Designing a minibinder for a Marinomonas acetyltransferase

This site on a GCN5-related N-acetyltransferase from Marinomonas poses a problem of mixed chemistry. Nonpolar side chains lie among charged and polar ones, so a binder must cover the greasy patches while leaving the polar groups either a partner or access to water.

The target sequence is: MITWHCQAFSELANYTLYDLLKLRSDVFVVEQNCVFPDMDNLDTLPNTRHLFALQNNKVVAYVRLLAKGDCYPDHSSIGRVVVAQESRKDKLGHVLMTNAIKETLNLWPDSPIKIGAQSHLERFYQSHGFITVSEPYMEDGIEHYLMTRETEVSL

The starting minibinder, 68 residues long, is: GLTEAEKAELRRIGQIIPIDSLAGRPYYPQTPEEAEAFQAFLRIWARIRAEGTEADKDEIFRIIEEAQ

Computed backbone of the complex, before any changes:
């Protein structure tokens, strides 16, 4: 059974914090060393939320939700999207993103969402209501777009 | 469009990397074989994004999914 949790940094139990950071580190080692050194300092901001899924007492999916002003001046953001290697369904990424968007809009209903997306995932994010708003740019040897999602619910 | 060499490479990539790892969530390869396959995918993707069509992008993912 998979359970979903959305917690501020101060609400995380020590072992949960370690598990989610380990999952993130195992997936984003390159990202930790790249363009966003401030991302390590964003985890503890009072408005930051850590949205994660537990299965068998292990974190199996994770995203970080950032409030308007903390990363982008006029947008909230969803980042650090990761699914554990041994997770069951290939749909867990879609469930994670659906939950992330729902929670972000619940927390900050007037803030559109902005993300930096690897360009080959453009269609994944488009299926969740994001649109591309930049030319491609390189980050850590991988091509990216900036994408935004308005606050309205997609049909 | 995709060359025959690129199509063959995409079939090989599809035997190594799950489609969801390329189209459904950020991916970080866990082995040298996965890393090589991911770099090959990124090379083909970049060329098609720059020079190809939306139909070519559809074909990339279709070939990988069919090779699973």
């Amino acid at each position: 059974m998979i359970t979903w949790h959305c917690q501020a940094f101060s609400e995380l139990a020590n072992y949960t914090l370690y598990d989610l950071l380990k999952l993130r580190s195992d997936v984003f080692v390159v990202e930790q060393n790249c363009v966003f050194p401030d991302m390590d300092n964003l985890d503890t901001l009072p408005n930051t939320r850590h949205l994660f899924a537990l299965q068998n007492n292990k974190v199996v999916a994770y995203v970080r939700l950032l409030a308007k002003g903390d990363c982008y001046p006029d947008h909230s953001s969803i980042g650090r999207v990761v699914v554990a290697q041994e997770s069951r369904k290939d749909k867990l990424g879609h469930v994670l993103m659906t939950n992330a968007i729902k929670e972000t809009l619940n927390l900050w209903p007037d803030s559109p969402i902005k993300i930096g997306a690897q360009s080959h995932l453009e269609r994944f994010y488009q299926s969740h209501g994001f649109i591309t708003v930049s030319e491609p740019y390189m980050e850590d040897g991988i091509e990216h777009y900036l994408m935004t999602r308005e606050t309205e619910v997609s049909l | 469009g995709l060359t025959e060499a690129e199509k063959a490479e995409l079939r090989r990539i599809g035997q190594i990397i799950p489609i969801d790892s390329l189209a459904g969530r950020p991916y970080y390869p866990q082995t040298p074989e996965e890393a090589e396959a991911f770099q090959a995918f990124l090379r083909i993707w970049a060329r098609i994004r720059a020079e190809g069509t939306e139909a070519d992008k559809d074909e990339i993912f279709r070939i990988i999914e069919e090779a699973q």

All structures and changes in binding described here come from computation, not experiment. Each design edits the binder and is compared with the reference, the best design so far, which at first is the starting sequence.

The first design is Gly24→Trp + Trp45→Phe + Asp58→Trp. In the binder's loop, Gly24 grazes target Gly93, Leu121 and Phe124. Trp45, in helix 3, hydrogen-bonds to target Ser119 and rests against it and His120, while Asp58, in helix 4, forms a salt bridge with target Arg123. Is this design at least as good as the reference?

Result: No, it is predicted to fall short. It has no reliable bound structure, and the effects of the three edits cannot be separated.

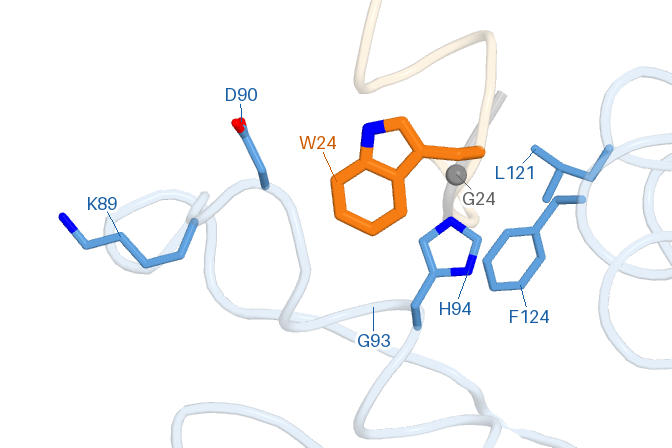
Gly24→Trp is shown with target Lys89, Asp90, Gly93, His94, Leu121 and Phe124, with the old side chain gray, the new one orange and target residues blue. Only one of the repeated predictions is pictured each time, with dashes for its possible hydrogen bonds; the text counts only contacts that most of the models share.

Next comes Gly24→Gln + Leu42→Ala + Glu54→Arg. Besides the lightly touching loop glycine, this changes Leu42, which leans on target Ile142 from helix 3, and Glu54 in helix 4, which makes a salt bridge and a backbone hydrogen bond with target Arg123. How does binding fare?

Result: Predicted binding is impaired, and the binder's placement is uncertain. Repulsion between arginines or lost leucine packing could contribute, but neither is isolated here.

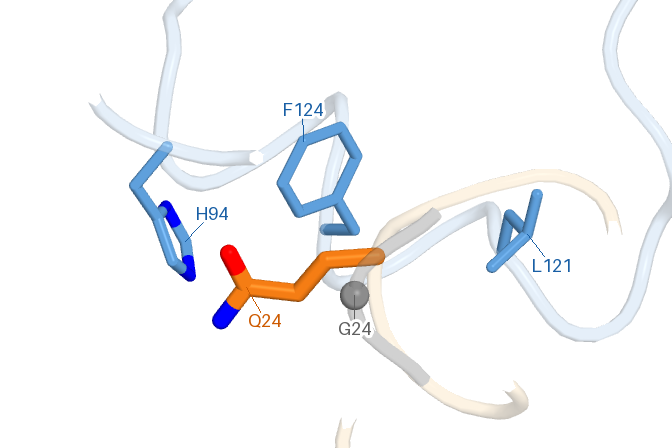
Gly24→Gln is overlaid on the reference pose, beside target His94, Leu121 and Phe124.

Leu42→Asn puts a polar amide where the binder's leucine meets target Ile142. Does this design bind less well than the reference?

Result: Yes, it is predicted to bind less well. No dependable pose emerges, but asparagine is plausibly a poor partner for the hydrocarbon side chain of isoleucine.

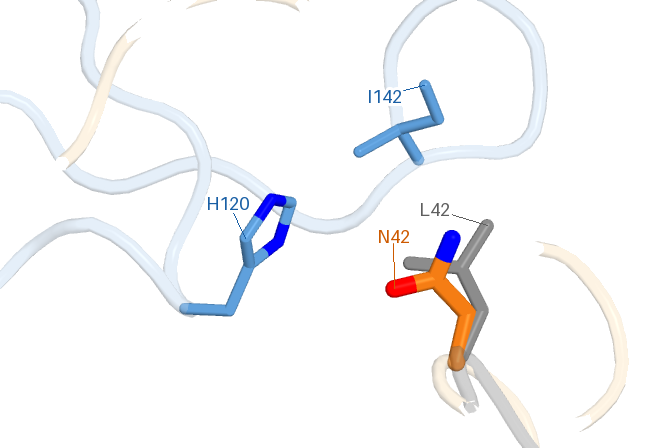
Leu42→Asn is overlaid on the reference pose, beside target His120 and Ile142.

Asp20→His replaces an acidic residue in helix 2 that has no steady contact with the target. What happens to recognition?

Result: Recognition is predicted to suffer. With no lasting contact before and no trustworthy pose afterward, the contacts offer no explanation.

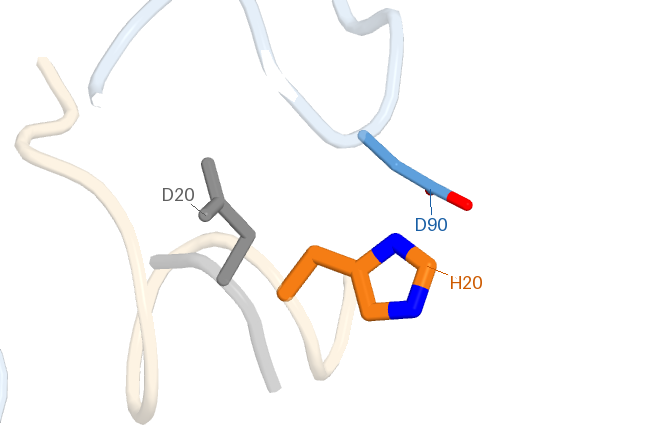
Asp20→His is shown with target Asp90.

Asp20→Lys reverses the charge at that same unengaged position. Is this a stronger binder?

Result: No, it is computed to be weaker, again without a well-defined pose. Both replacements remove a negative charge, which hints that the aspartate helps through longer-range attraction to the target's basic residues.

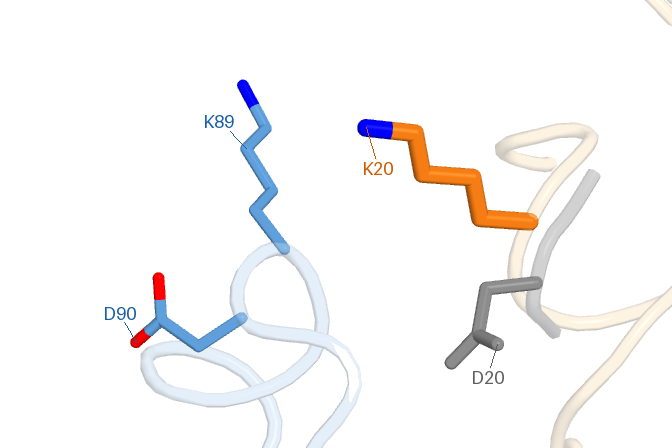
Asp20→Lys is shown with target Lys89 and Asp90.

With the starting sequence still the reference, Arg25→Gly removes a long, positive loop side chain that lies against target Val83. Is this expected to enhance or reduce affinity?

Result: It is expected to enhance affinity greatly, and this design becomes the reference. Gly25 only brushes target Leu121 and Phe124, but binder Pro18, Tyr27 and Gln30 gain packing against target Lys89, Arg88 and Gln85, respectively. The benefit is probably indirect: less bulk, less positive charge or a freer backbone may let the surrounding residues settle onto the target.

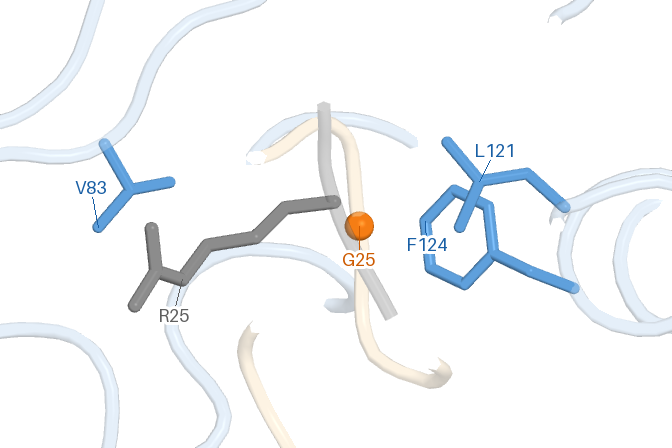
Arg25→Gly is shown with target Val83, Leu121 and Phe124.

Asp58→Tyr puts an aromatic ring in place of a helix 4 carboxylate that pairs with target Arg123. Does this design at least match the reference?

Result: No, it is predicted to fall far short. The tyrosine hydrogen-bonds to target Arg123 and packs against it, but binder Gln30 loses a hydrogen bond to the backbone of target Asp26. Binder Glu34 also loses its salt bridge with target Arg88, and binder Ala35 leaves target Phe28. Accommodating the ring may shift the whole binder, trading distant contacts for a local one.

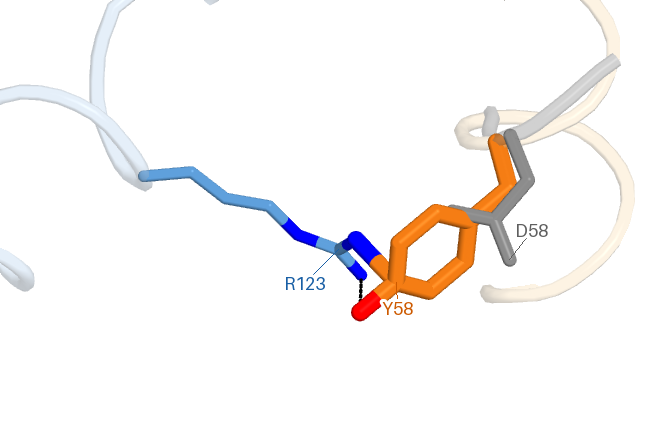
Asp58→Tyr is shown with target Arg123.

Tyr27→Phe removes the hydroxyl from a loop ring that rests on target Arg88. What is the outcome for binding?

Result: Predicted binding is essentially unchanged, and the reference stays. Phenylalanine makes the same contact, suggesting that the hydroxyl is dispensable.

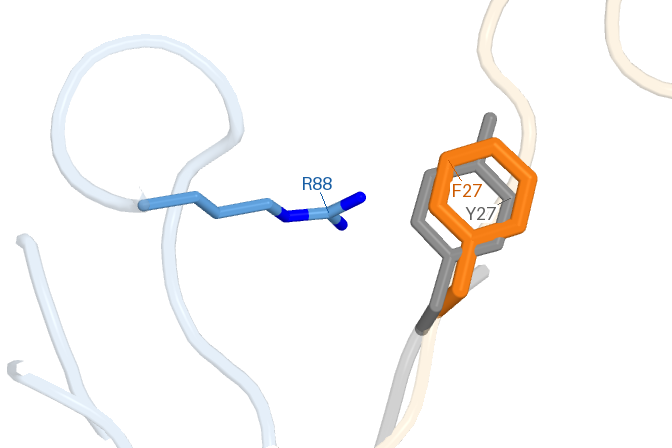
Tyr27→Phe is shown with target Arg88.

Gly24→Asp + Tyr27→Phe + Pro32→Ala changes the loop and helix 3 together. In the reference, Gly24 skims target Gly93, His94 and Phe124, Tyr27 rests on target Arg88, and Pro32 meets target Phe28. Does this design bind less well?

Result: No, it is predicted to bind better, and all three edits pass into the new reference. Asp24 forms a salt bridge with target Lys91, hydrogen-bonds to target His94 and packs against that histidine and Phe124. Phe27 and Ala32 keep their predecessors' contacts. Binder Tyr28 gains a hydrogen bond to the backbone of target Val81, while binder Ala35 loses target Phe28. The aspartate's polar contacts are a plausible source of the gain, but that edit is not tested alone.

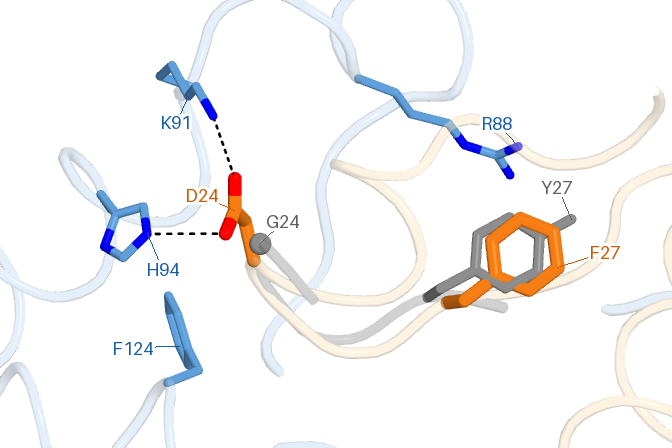
Gly24→Asp + Tyr27→Phe is shown with target Arg88, Lys91, His94 and Phe124.

Asp24→Phe substitutes a nonpolar ring for the carboxylate that engages target Lys91, His94 and Phe124. How does this affect recognition?

Result: Predicted recognition suffers badly. The ring touches all three residues, but the salt bridge and hydrogen bond are gone. Binder Asp20 also loses its packing and salt bridge with target Lys91, and binder Phe27 leaves target Arg88. This patch seems to prefer a compact, complementary charge to added hydrophobic surface.

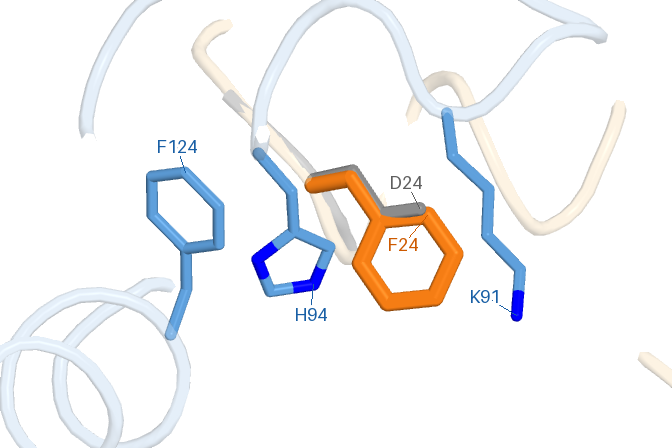
Asp24→Phe is shown with target Lys91, His94 and Phe124.

Ala32→Ile + Glu36→Ile + Arg49→Ile places three branched side chains along helix 3. Ala32 sits against target Phe28, Glu36 hardly reaches target Val30, and Arg49 lies against target Pro136 and Glu143, forming a salt bridge with the latter. Is this a stronger binder?

Result: No, it is modelled as far weaker. Ile49 keeps the packing but loses the salt bridge, and neither Ile32 nor Ile36 holds a steady contact. Binder Pro18 and Asp20 lose packing with target Lys89 and Lys91, and the backbone hydrogen bond between binder Pro29 and target Phe28 disappears. Lost charge pairing and a poor fit of branched residues are both possible causes, so no single edit takes the blame.

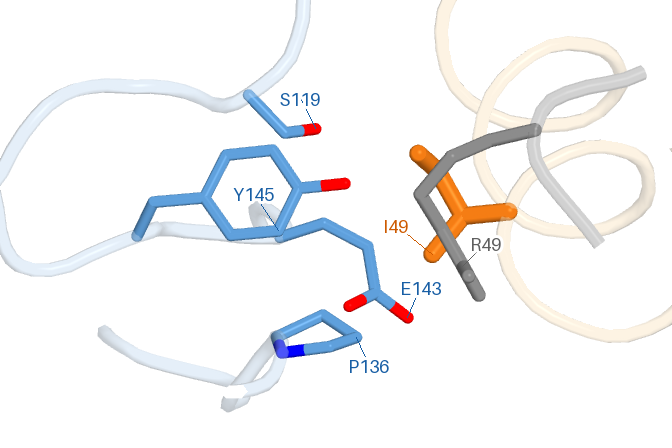
Arg49→Ile is shown with target Ser119, Pro136, Glu143 and Tyr145.

Phe27→Glu + Ala35→Thr + Phe41→Gln makes three contacts more polar. Phe27 meets target Arg88 from the loop, while Ala35 and Phe41 in helix 3 meet target Val30 and His120, respectively. Is this design at least the equal of the reference?

Result: No, its predicted binding falls far short, and no reliable pose is found. Removing two aromatic rings may strip away too much packing, though each edit's share is unknown.

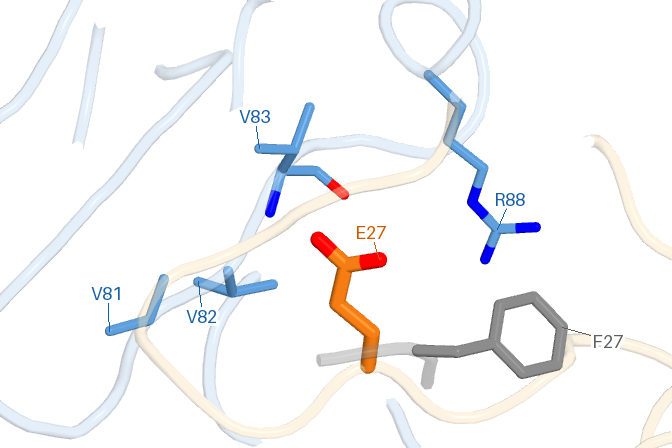
Phe27→Glu is overlaid on the reference pose, beside target Val81, Val82, Val83 and Arg88.

Gln30→Val shortens a loop residue that hydrogen-bonds to the backbone of target Asp26 and lies against target Gln85. How does binding respond?

Result: Computed binding is impaired. Valine still touches target Gln85, but its side chain cannot make the hydrogen bond. Binder Pro29 and Ala32 lose their respective backbone bond and packing with target Phe28, and binder Asp20 stops packing against target Lys91. The glutamine amide probably helps hold this stretch in place.

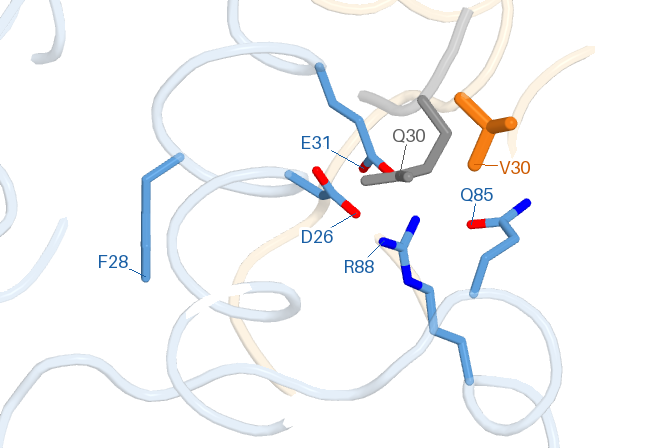
Gln30→Val is shown with target Asp26, Phe28, Glu31, Gln85 and Arg88.

Phe27→Glu now appears alone, exchanging the ring against target Arg88 for a negative charge. Does it bind less well than the reference?

Result: Yes, it is predicted to bind less well. Glu27 makes backbone hydrogen bonds with target Val81 and Val83 and a hydrogen bond to target Gln118, while binder Pro18 gains target Arg88. However, binder Asp24 and Tyr28 lose their hydrogen bonds to target His94 and Val81, and binder Pro26 leaves target Leu121. The loop appears to rearrange at a net cost, without the glutamate pairing with the arginine.

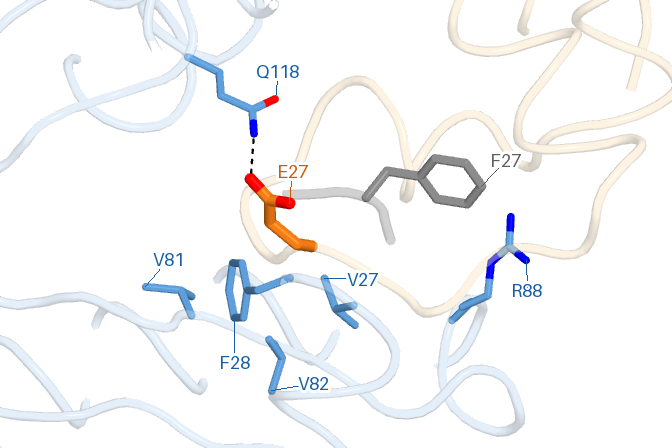
Phe27→Glu is shown with target Val27, Phe28, Val81, Val82, Arg88 and Gln118.

Ala46→Val enlarges a helix 3 residue that makes no consistent contact with the target. What does this do to recognition?

Result: Recognition is predicted to improve, and this design becomes the reference. Val46 reaches target Glu143, although binder Asp20 loses packing with target Lys91 and binder Glu34 loses its salt bridge with target Arg88. The extra methyl groups likely fill a small gap beside the glutamate, whose carbon chain offers packing surface despite its charged tip.

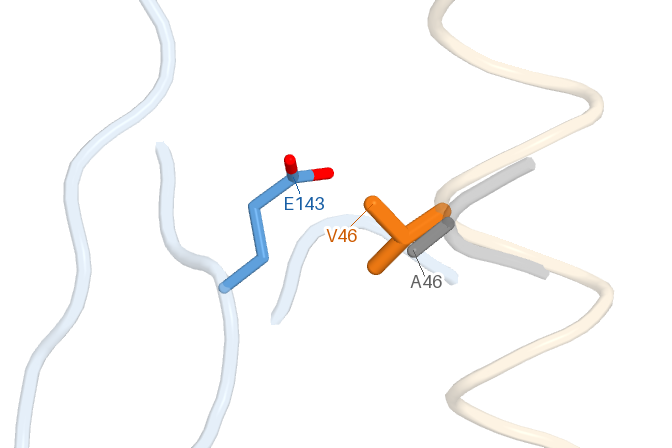
Ala46→Val is shown with target Glu143.

Ala23→Leu adds bulk in helix 2, where alanine makes only glancing contact with target Leu121 and Phe124. Is this a stronger binder?

Result: No, it is predicted to bind about as well, and the edit is not kept. Leu23 merely grazes those residues and target His94. Binder Asp24 trades its contacts with target His94 and Phe124 for packing against target Lys91 and hydrogen bonds to the backbone of target Leu92 and Gly93. The gains and losses may cancel.

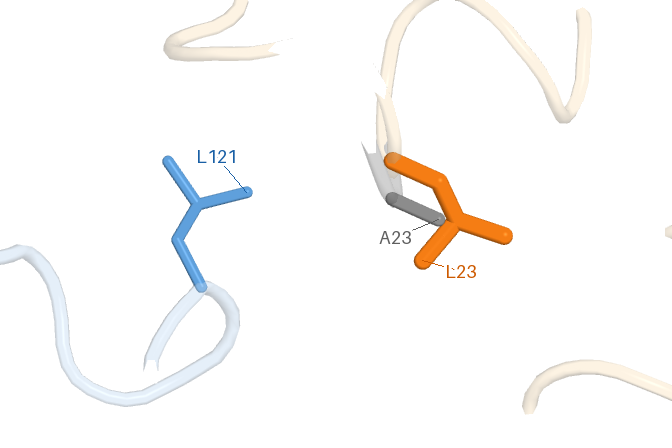
Ala23→Leu is shown with target Leu121.

Leu42→Ile keeps the size and nonpolar character of the helix 3 side chain against target Ile142 but moves its branch point. Should affinity rise or fall?

Result: It is expected to fall. Ile42 makes only faint contact with target His120, Gly141 and Ile142. Together with the asparagine design, this suggests that leucine's shape matters as well as its hydrophobicity.

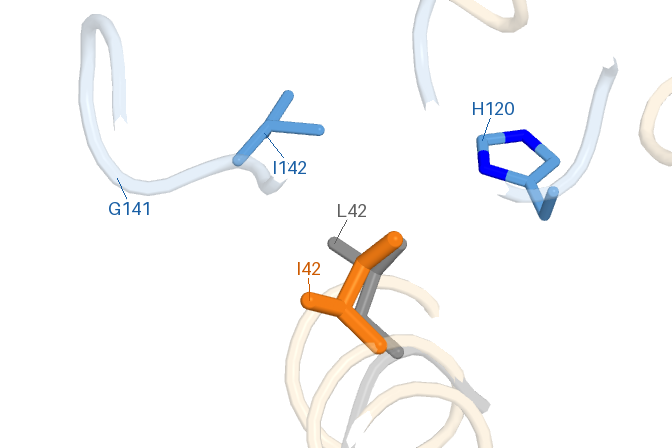
Leu42→Ile is shown with target His120, Gly141 and Ile142.

Asp58→Ile puts a branched hydrocarbon where the helix 4 aspartate forms its salt bridge with target Arg123. Does this design bind at least as well as the reference?

Result: Yes, it roughly matches it in the prediction, and the reference stays. Ile58 has no steady target contact, and binder Asp24 loses packing with target Phe124. This salt bridge therefore looks dispensable, and the earlier tyrosine penalty more likely reflects the ring than the missing charge, although the two edits start from different references.

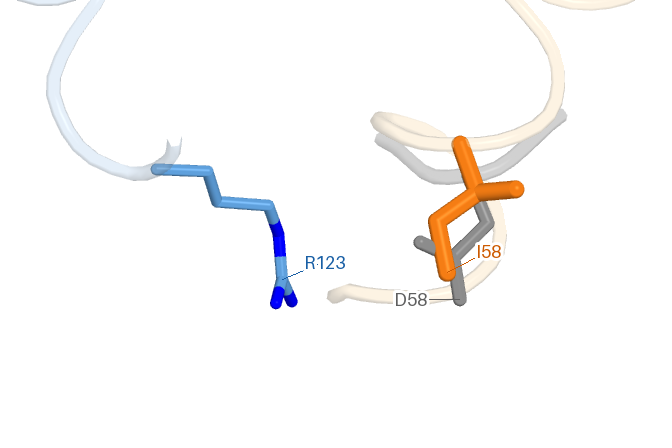
Asp58→Ile is shown with target Arg123.

The best design overall carries Gly24→Asp + Arg25→Gly + Tyr27→Phe + Pro32→Ala + Ala46→Val. It is predicted to bind far better than the starting design, and its interface is modelled with confidence.

Its sequence is: GLTEAEKAELRRIGQIIPIDSLADGPFYPQTAEEAEAFQAFLRIWVRIRAEGTEADKDEIFRIIEEAQ

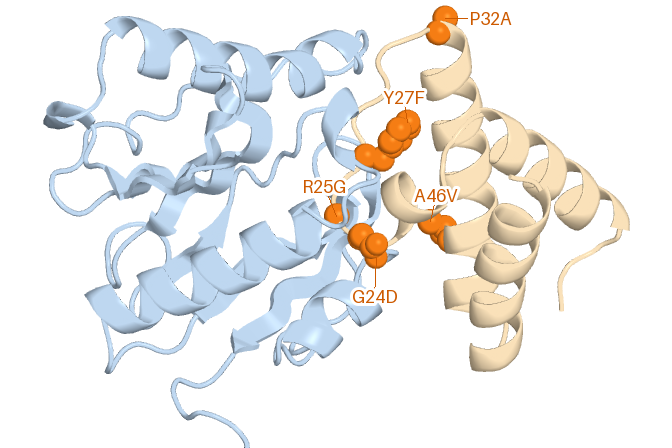
The whole final complex is shown with the target pale blue, the binder pale orange and the side chains that differ from the start as orange spheres.

For this target, the predictions favor a closely fitted loop backed by a well-packed helix. In and near the binder's loop, they favor glycine over arginine at 25 and aspartates at 20 and 24, both pairing with target Lys91 and the latter also bonding to target His94. Binder position 27 suits either phenylalanine or tyrosine against target Arg88, and position 30 suits glutamine beside target Gln85. Binder Pro26 and Tyr28 cover target Val27, Val81, Val82 and Leu121, though neither is varied here.

Along helix 3, the predictions favor leucine at 42 against target Ile142 and valine at 46 against target Glu143. Binder Phe38, Phe41 and Trp45 gather around target His120, binder Arg49 pairs with target Glu143, and binder Glu54 in helix 4 pairs with target Arg123, although none of these is tested alone. Binder position 58 accepts aspartate or isoleucine.

The predictions argue against large rings at binder positions 24 and 58, histidine or lysine at 20, glutamate at 27, valine at 30, and asparagine or even isoleucine at 42. They favor side chains that suit their immediate neighbours while letting the rest of the interface stay seated.